Engineer: Which surface of the target does this nanobody cover? The target is a type II toxin-antitoxin mRNA interferase toxin of the RelE/StbE family, from Hyphomicrobiales.

Target sequence: MKALRLATQFKKDLRLMQSRGLRIAKLEAIVGKLRDGLPLSPIDDDHPLKGPWQSYRCCHVQGDWVLIYKITPDEVLLARTGAHADIFE

Starting nanobody: EVQLVESGGGLVQPGGSLRLSCAASGFTFSRHSMGWFRQAPGQEREFVALIQPGLAITDYSDSAKGRFTISRDNAKNTVYLQMNSLKPEDTGVYFCAANKGPEWSDAIEDYAYWGQGTQVTVSS

Analyst: A mostly helical surface. The nanobody's CDR2 loop lies against target Leu27, Glu28, Val31 and Arg35 and reaches Lys11 and the strand residue Leu6, while CDR3 covers target Lys11, Leu14, Arg15, Gln18 and Ile24. Numbering is sequential along each chain, and every substitution is in the nanobody. All structures and binding outcomes here are computational estimates, not measurements.

Engineer: How does Ile57 to Leu with Asp59 to Ile fare?

Analyst: It ranks far below the starting design, our initial reference. In CDR2, Ile57 rests on target Leu27, Glu28 and Val31, while Asp59 touches target Leu6 and forms a salt bridge with Lys11. Isoleucine cannot supply that charge, but the mutant has no reliable pose to show its contacts.

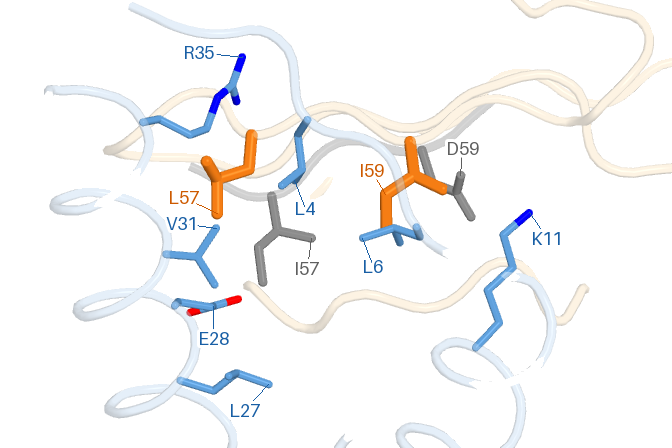
Ile57 to Leu and Asp59 to Ile, with old side chains gray, new ones orange, and target residues including Lys11, Leu27 and Val31 blue. Each close-up shows one of several predicted models, with close polar atoms joined by dashes; the text goes by what most predictions agree on, which may be fewer bonds.

Engineer: And Gly54 to Asp with Trp104 to Met?

Analyst: Predicted affinity decreases sharply, and the placement is uncertain. Gly54 in CDR2 hydrogen-bonds through its backbone to target Glu28, which aspartate might repel. Trp104 in CDR3 lies against target Lys11 and Leu14, with a backbone hydrogen bond to Gln18.

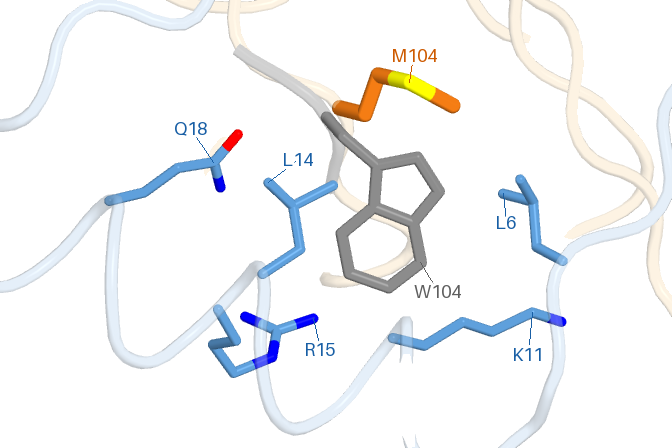
Trp104 to Met, overlaid on the reference pose beside target Lys11, Leu14 and Gln18.

Engineer: What about Gly54 to Ser with Trp104 to Phe?

Analyst: That ranks far lower too. It adds a side chain near target Glu28 and shrinks the ring against target Leu14. Without a dependable pose, neither substitution can be singled out.

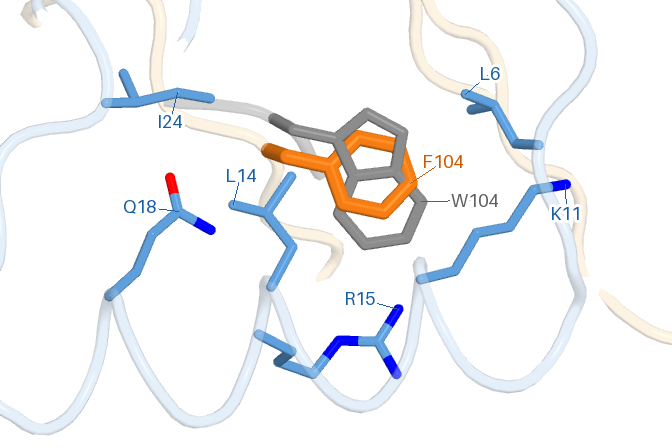
Trp104 to Phe near target Leu6, Lys11 and Leu14.

Engineer: Gln52 to Ile with Ile57 to Phe?

Analyst: Predicted affinity decreases greatly. Both original CDR2 residues touch target Glu28. A phenyl ring may be too bulky at position 57, though the new contacts are unresolved.

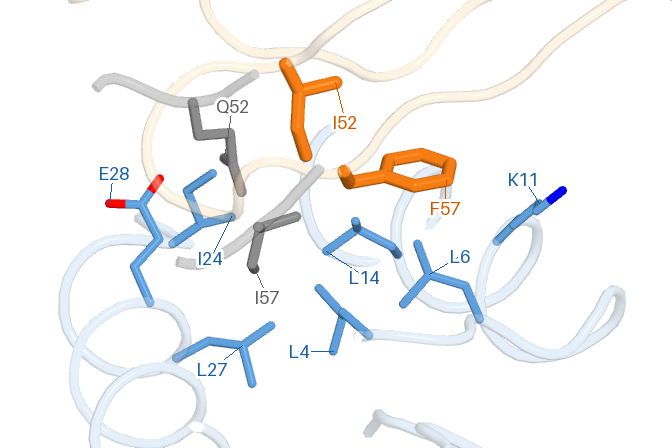
Gln52 to Ile and Ile57 to Phe beside target Ile24, Leu27 and Glu28.

Engineer: What happens with Glu103 to Val and Asp106 to Ser?

Analyst: The mutant ranks much lower, with no settled pose. In CDR3, Glu103 touches target Gln18 and Asp106 pairs with target Arg15. Removing both acids may reduce attraction to this basic stretch.

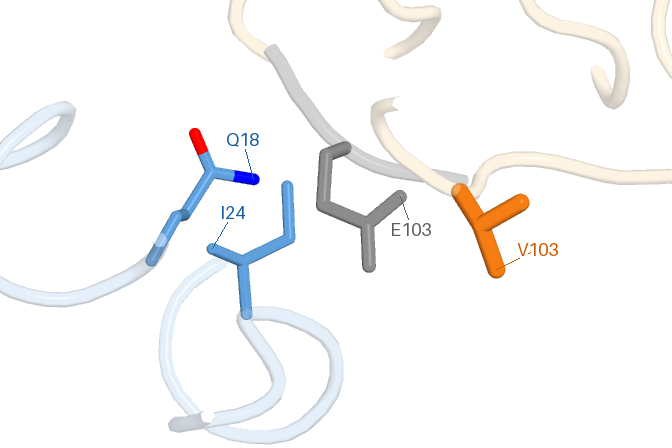
Glu103 to Val near target Gln18 and Ile24.

Engineer: Ala56 to His with Ile57 to Val?

Analyst: Predicted affinity decreases steeply. Ala56 in CDR2 fits against target Glu28 and Val31, its backbone bonding to Arg35. Histidine could crowd that spot while valine underfills the next, but no trustworthy structure confirms this.

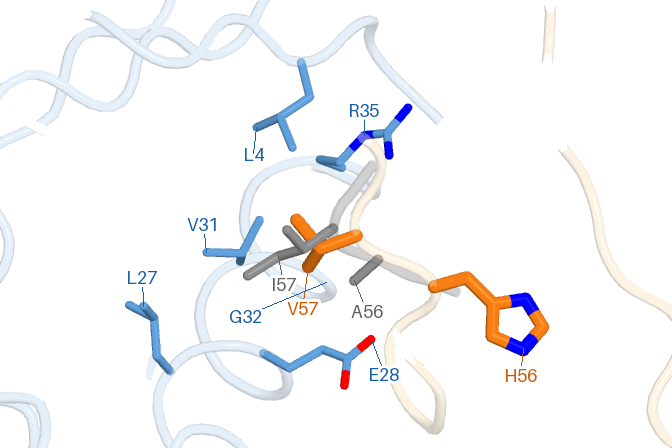
Ala56 to His and Ile57 to Val, overlaid on the reference pose near target Glu28, Val31 and Arg35.

Engineer: How about Pro53 to Ala with Gly54 to Thr?

Analyst: It ranks far lower and cannot be placed reliably. Pro53 only grazes target Glu28, but replacing both proline and glycine may reshape the turn that hydrogen-bonds to it.

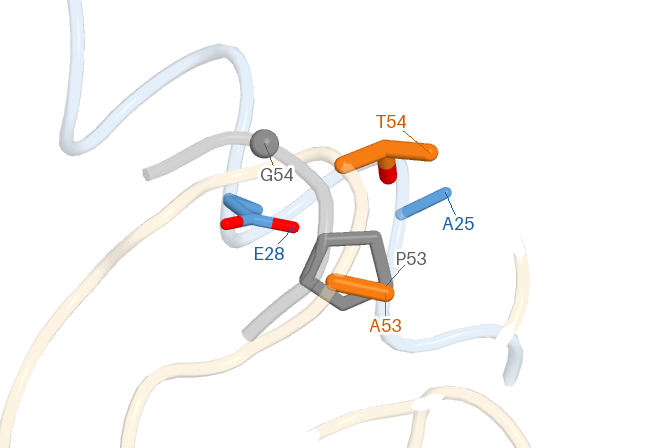
Pro53 to Ala and Gly54 to Thr, set on the reference pose beside target Ala25 and Glu28.

Engineer: Ile57 to Leu with Pro102 to Leu?

Analyst: There is a large decrease in predicted affinity. Pro102 in CDR3 normally rests on target Ile24. Leucine frees that backbone and, at position 57, changes the branching against target Leu27. The pose is too uncertain to say which matters.

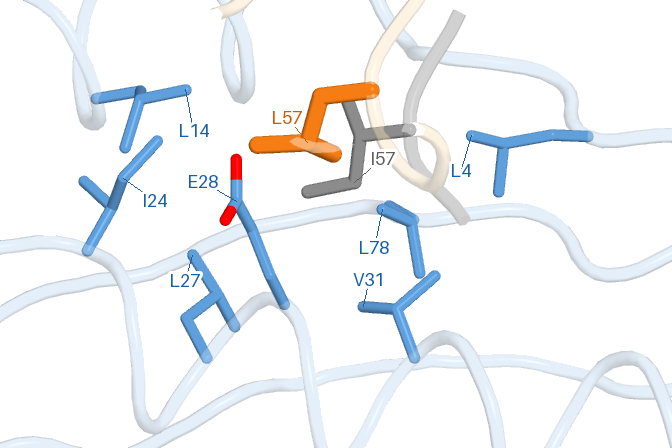
Ile57 to Leu among target Leu4, Leu27, Glu28 and Val31.

Engineer: And Gln52 to Glu with Gly54 to His?

Analyst: This pair ranks far below the reference. Both positions contact target Glu28, so a like charge and extra bulk are plausible liabilities, although no clear binding geometry emerges.

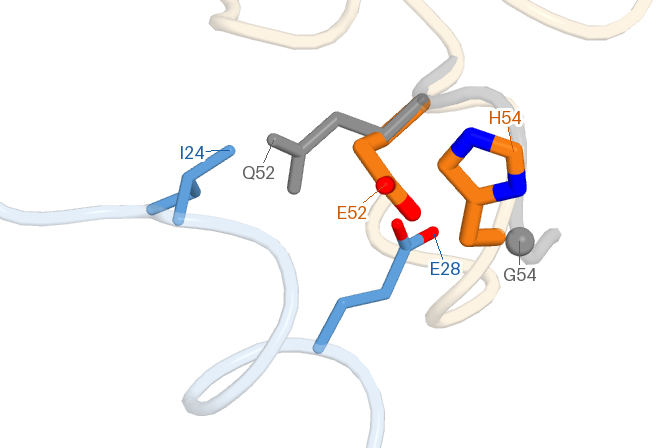
Gln52 to Glu and Gly54 to His, overlaid on the reference pose near target Ile24 and Glu28.

Engineer: What about Gln52 to Leu with Pro102 to Ser?

Analyst: Predicted affinity increases greatly, and this mutant becomes the reference. Leu52 keeps the contact with target Glu28 and adds Ile24, which Ser102 now only brushes. Leucine probably suits that hydrophobic spot, and serine may let CDR3 relax, but their contributions cannot be separated.

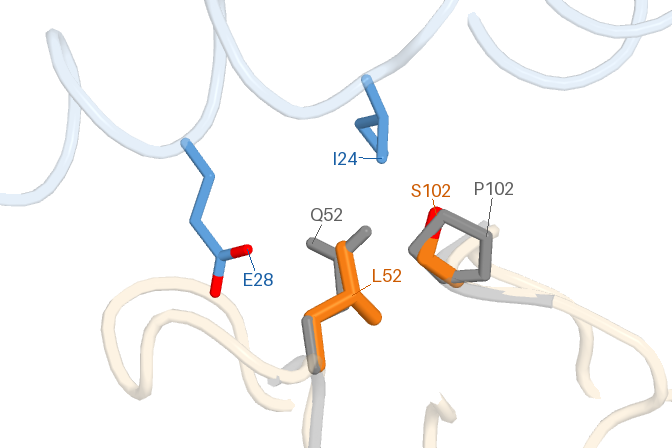
Gln52 to Leu and Pro102 to Ser beside target Ile24 and Glu28.

Engineer: From there, Gly54 to Ser with Asp106 to Thr?

Analyst: It ranks lower. Ser54 keeps the backbone bond to target Glu28 and adds packing and another hydrogen bond, but nanobody Leu55 and Ala56 lose their backbone bonds to that glutamate. Thr106 also gives up the salt bridge to target Arg15. The losses apparently outweigh the gain.

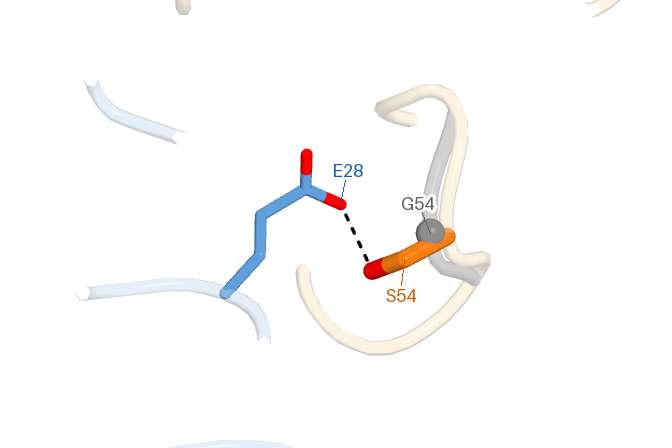
Gly54 to Ser next to target Glu28.

Engineer: Ile57 to Val with Trp104 to Asp?

Analyst: Predicted affinity decreases sharply, leaving no credible pose. In this reference, Ile57 also reaches target Leu4, and Trp104 also reaches target Arg15. Both substitutions remove nonpolar surface, and aspartate would probably sit poorly against target Leu14.

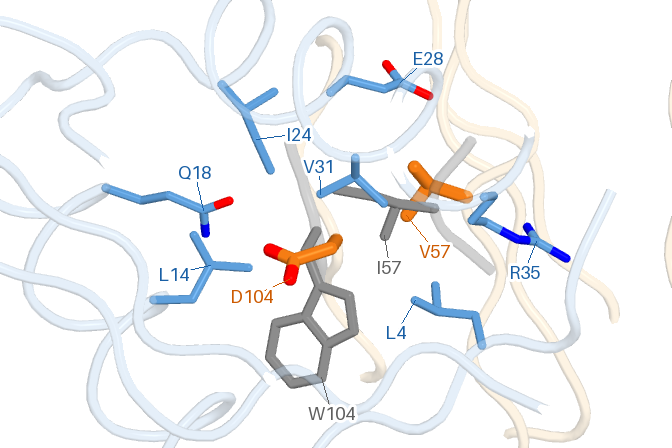
Ile57 to Val and Trp104 to Asp, set on the reference pose near target Leu4, Leu14 and Val31.

Engineer: How does Asp59 to Tyr with Asp106 to Gly compare?

Analyst: It ranks much lower. The acids that pair with target Lys11 and Arg15 are both gone, which may explain why the nanobody has no well-defined placement.

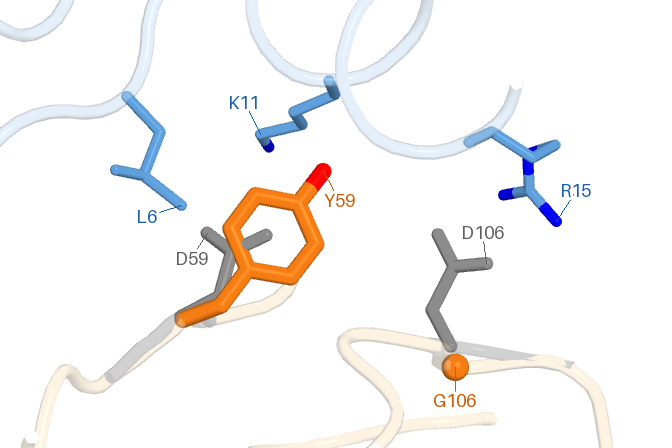
Asp59 to Tyr and Asp106 to Gly, overlaid on the reference pose beside target Leu6, Lys11 and Arg15.

Engineer: Leu55 to Tyr with Trp104 to Asn?

Analyst: Predicted affinity decreases. In CDR2, positions 55 and 56 lose their backbone bonds to target Glu28. Asn104 retains target Leu14 and Gln18 but no longer covers Lys11 or Arg15. Nanobody Glu103 leaves target Gln18 as Ser102 gains a backbone bond to it, and framework Lys65 is no longer near the like-charged target Lys11. That seems too little compensation.

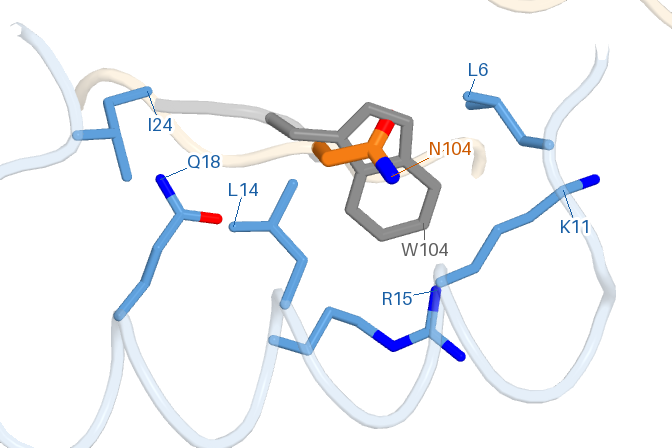
Trp104 to Asn among target Lys11, Leu14, Arg15 and Gln18.

Engineer: And Ala56 to Phe with Ile57 to Lys?

Analyst: The mutant ranks far lower. The original residues fit around target Val31, where a large ring could clash and lysine could bury a charge. The new contacts remain uncertain.

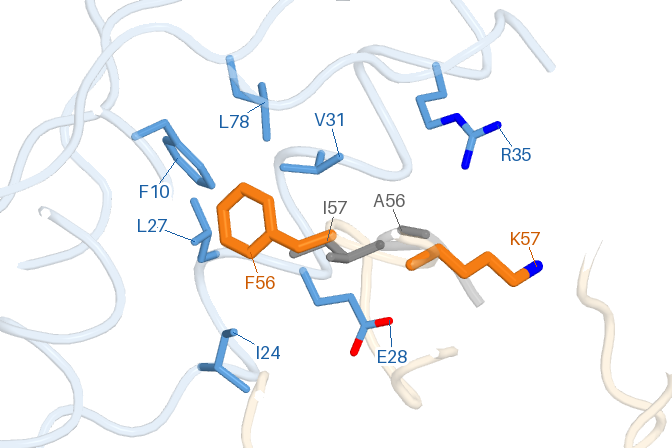
Ala56 to Phe and Ile57 to Lys, set on the reference pose near target Leu27, Glu28 and Val31.

Engineer: Leu52 to Thr with Ala56 to Gly?

Analyst: Predicted affinity decreases greatly, with no dependable pose. Trimming these side chains probably sacrifices packing on target Ile24 and Val31, and glycine may loosen the backbone that bonds to target Glu28 and Arg35.

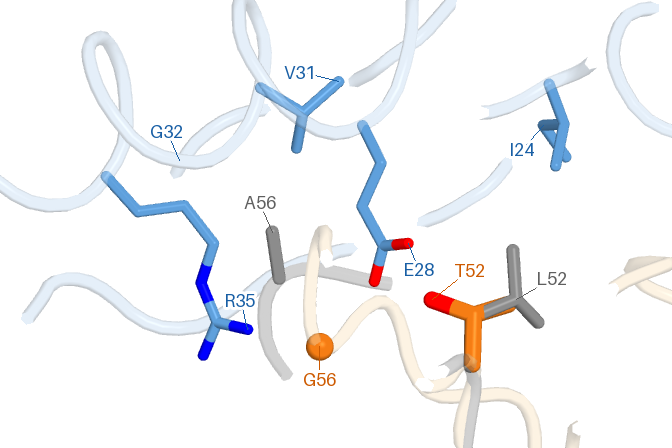
Leu52 to Thr and Ala56 to Gly, overlaid on the reference pose beside target Ile24, Glu28 and Val31.

Engineer: How about Leu55 to Arg with Trp104 to Phe?

Analyst: It ranks higher and becomes the reference. Arg55 keeps the backbone bond to target Glu28, with no salt bridge evident. Phe104 preserves tryptophan's contacts and adds target Leu6, suggesting a good nonpolar fit. Nanobody Asp59 gains packing on target Lys11, and Ser102 a backbone bond to target Gln18. In exchange, Ala56 loses its bond to target Glu28, Glu103 its contact with target Gln18, and Asp106 its salt bridge to target Arg15. Phe104 also appears in a much lower-ranked mutant of the start, alongside Ser54, so it cannot take the credit alone.

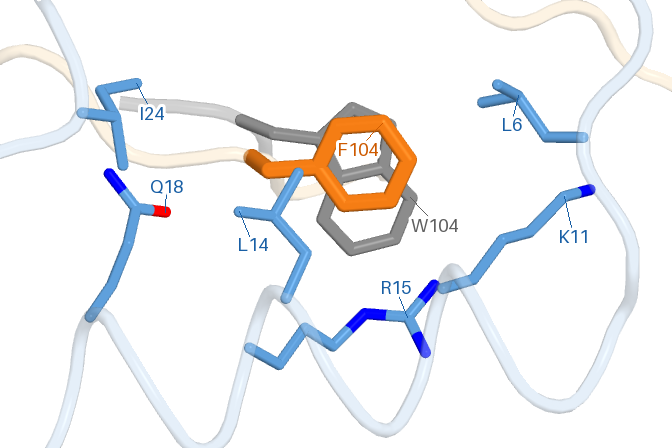
Trp104 to Phe among target Leu6, Lys11, Leu14, Arg15 and Gln18.

Engineer: What happens with Asp59 to Tyr and Phe104 to Tyr?

Analyst: Predicted affinity decreases sharply. Tyr59 still touches target Lys11 but loses the salt bridge and the contact with target Leu6. Tyr104 stops packing against target Arg15. Nanobody Asp106 regains its bridge to that arginine and Lys65 is clear of target Lys11, apparently without offsetting the losses.

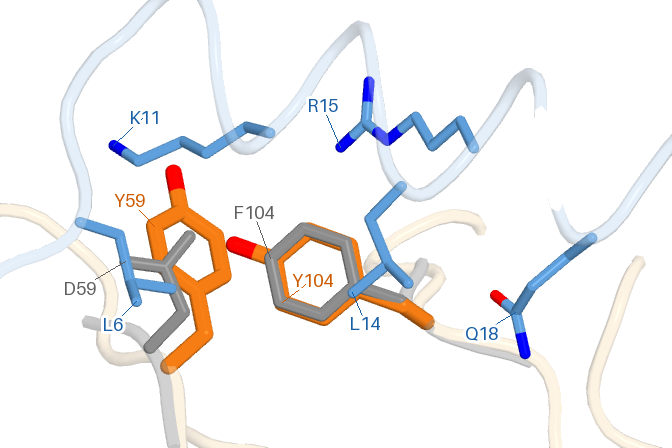
Asp59 to Tyr and Phe104 to Tyr near target Leu6, Lys11 and Arg15.

Engineer: Which design ranks highest overall?

Analyst: The one carrying Gln52 to Leu, Leu55 to Arg, Pro102 to Ser and Trp104 to Phe. It ranks far above the start, with a confidently predicted interface.

Its sequence: EVQLVESGGGLVQPGGSLRLSCAASGFTFSRHSMGWFRQAPGQEREFVALILPGRAITDYSDSAKGRFTISRDNAKNTVYLQMNSLKPEDTGVYFCAANKGSEFSDAIEDYAYWGQGTQVTVSS

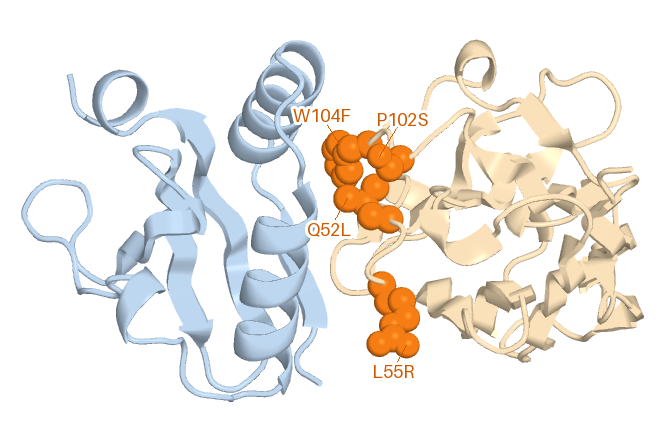
The whole complex, with the target pale blue, the nanobody pale orange, and side chains that differ from the start as orange spheres.

Engineer: What does this target want from a binder?

Analyst: Because the substitutions come in pairs, preferences at single positions are inferences. In CDR2, the predictions favor nonpolar side chains of matched size: Leu52 on target Ile24, a small Ala56 on target Val31, and Ile57 on target Leu27 and Val31. Gly54 and Arg55 offer backbone bonds to target Glu28, as Ala56 does to target Arg35, while an acid at position 59 pairs with target Lys11. In CDR3, they favor an aromatic residue such as Phe104 across target Leu6, Lys11, Leu14 and Arg15, with its backbone and that of Ser102 bonding to target Gln18. The salt bridge from nanobody Asp106 appears dispensable in that setting, although every mutant replacing the residue ranks lower.

The predictions argue against adding a side chain at nanobody position 54, resizing Ala56, reshaping or charging Ile57, removing the acid at 59, or putting a small polar residue at 104.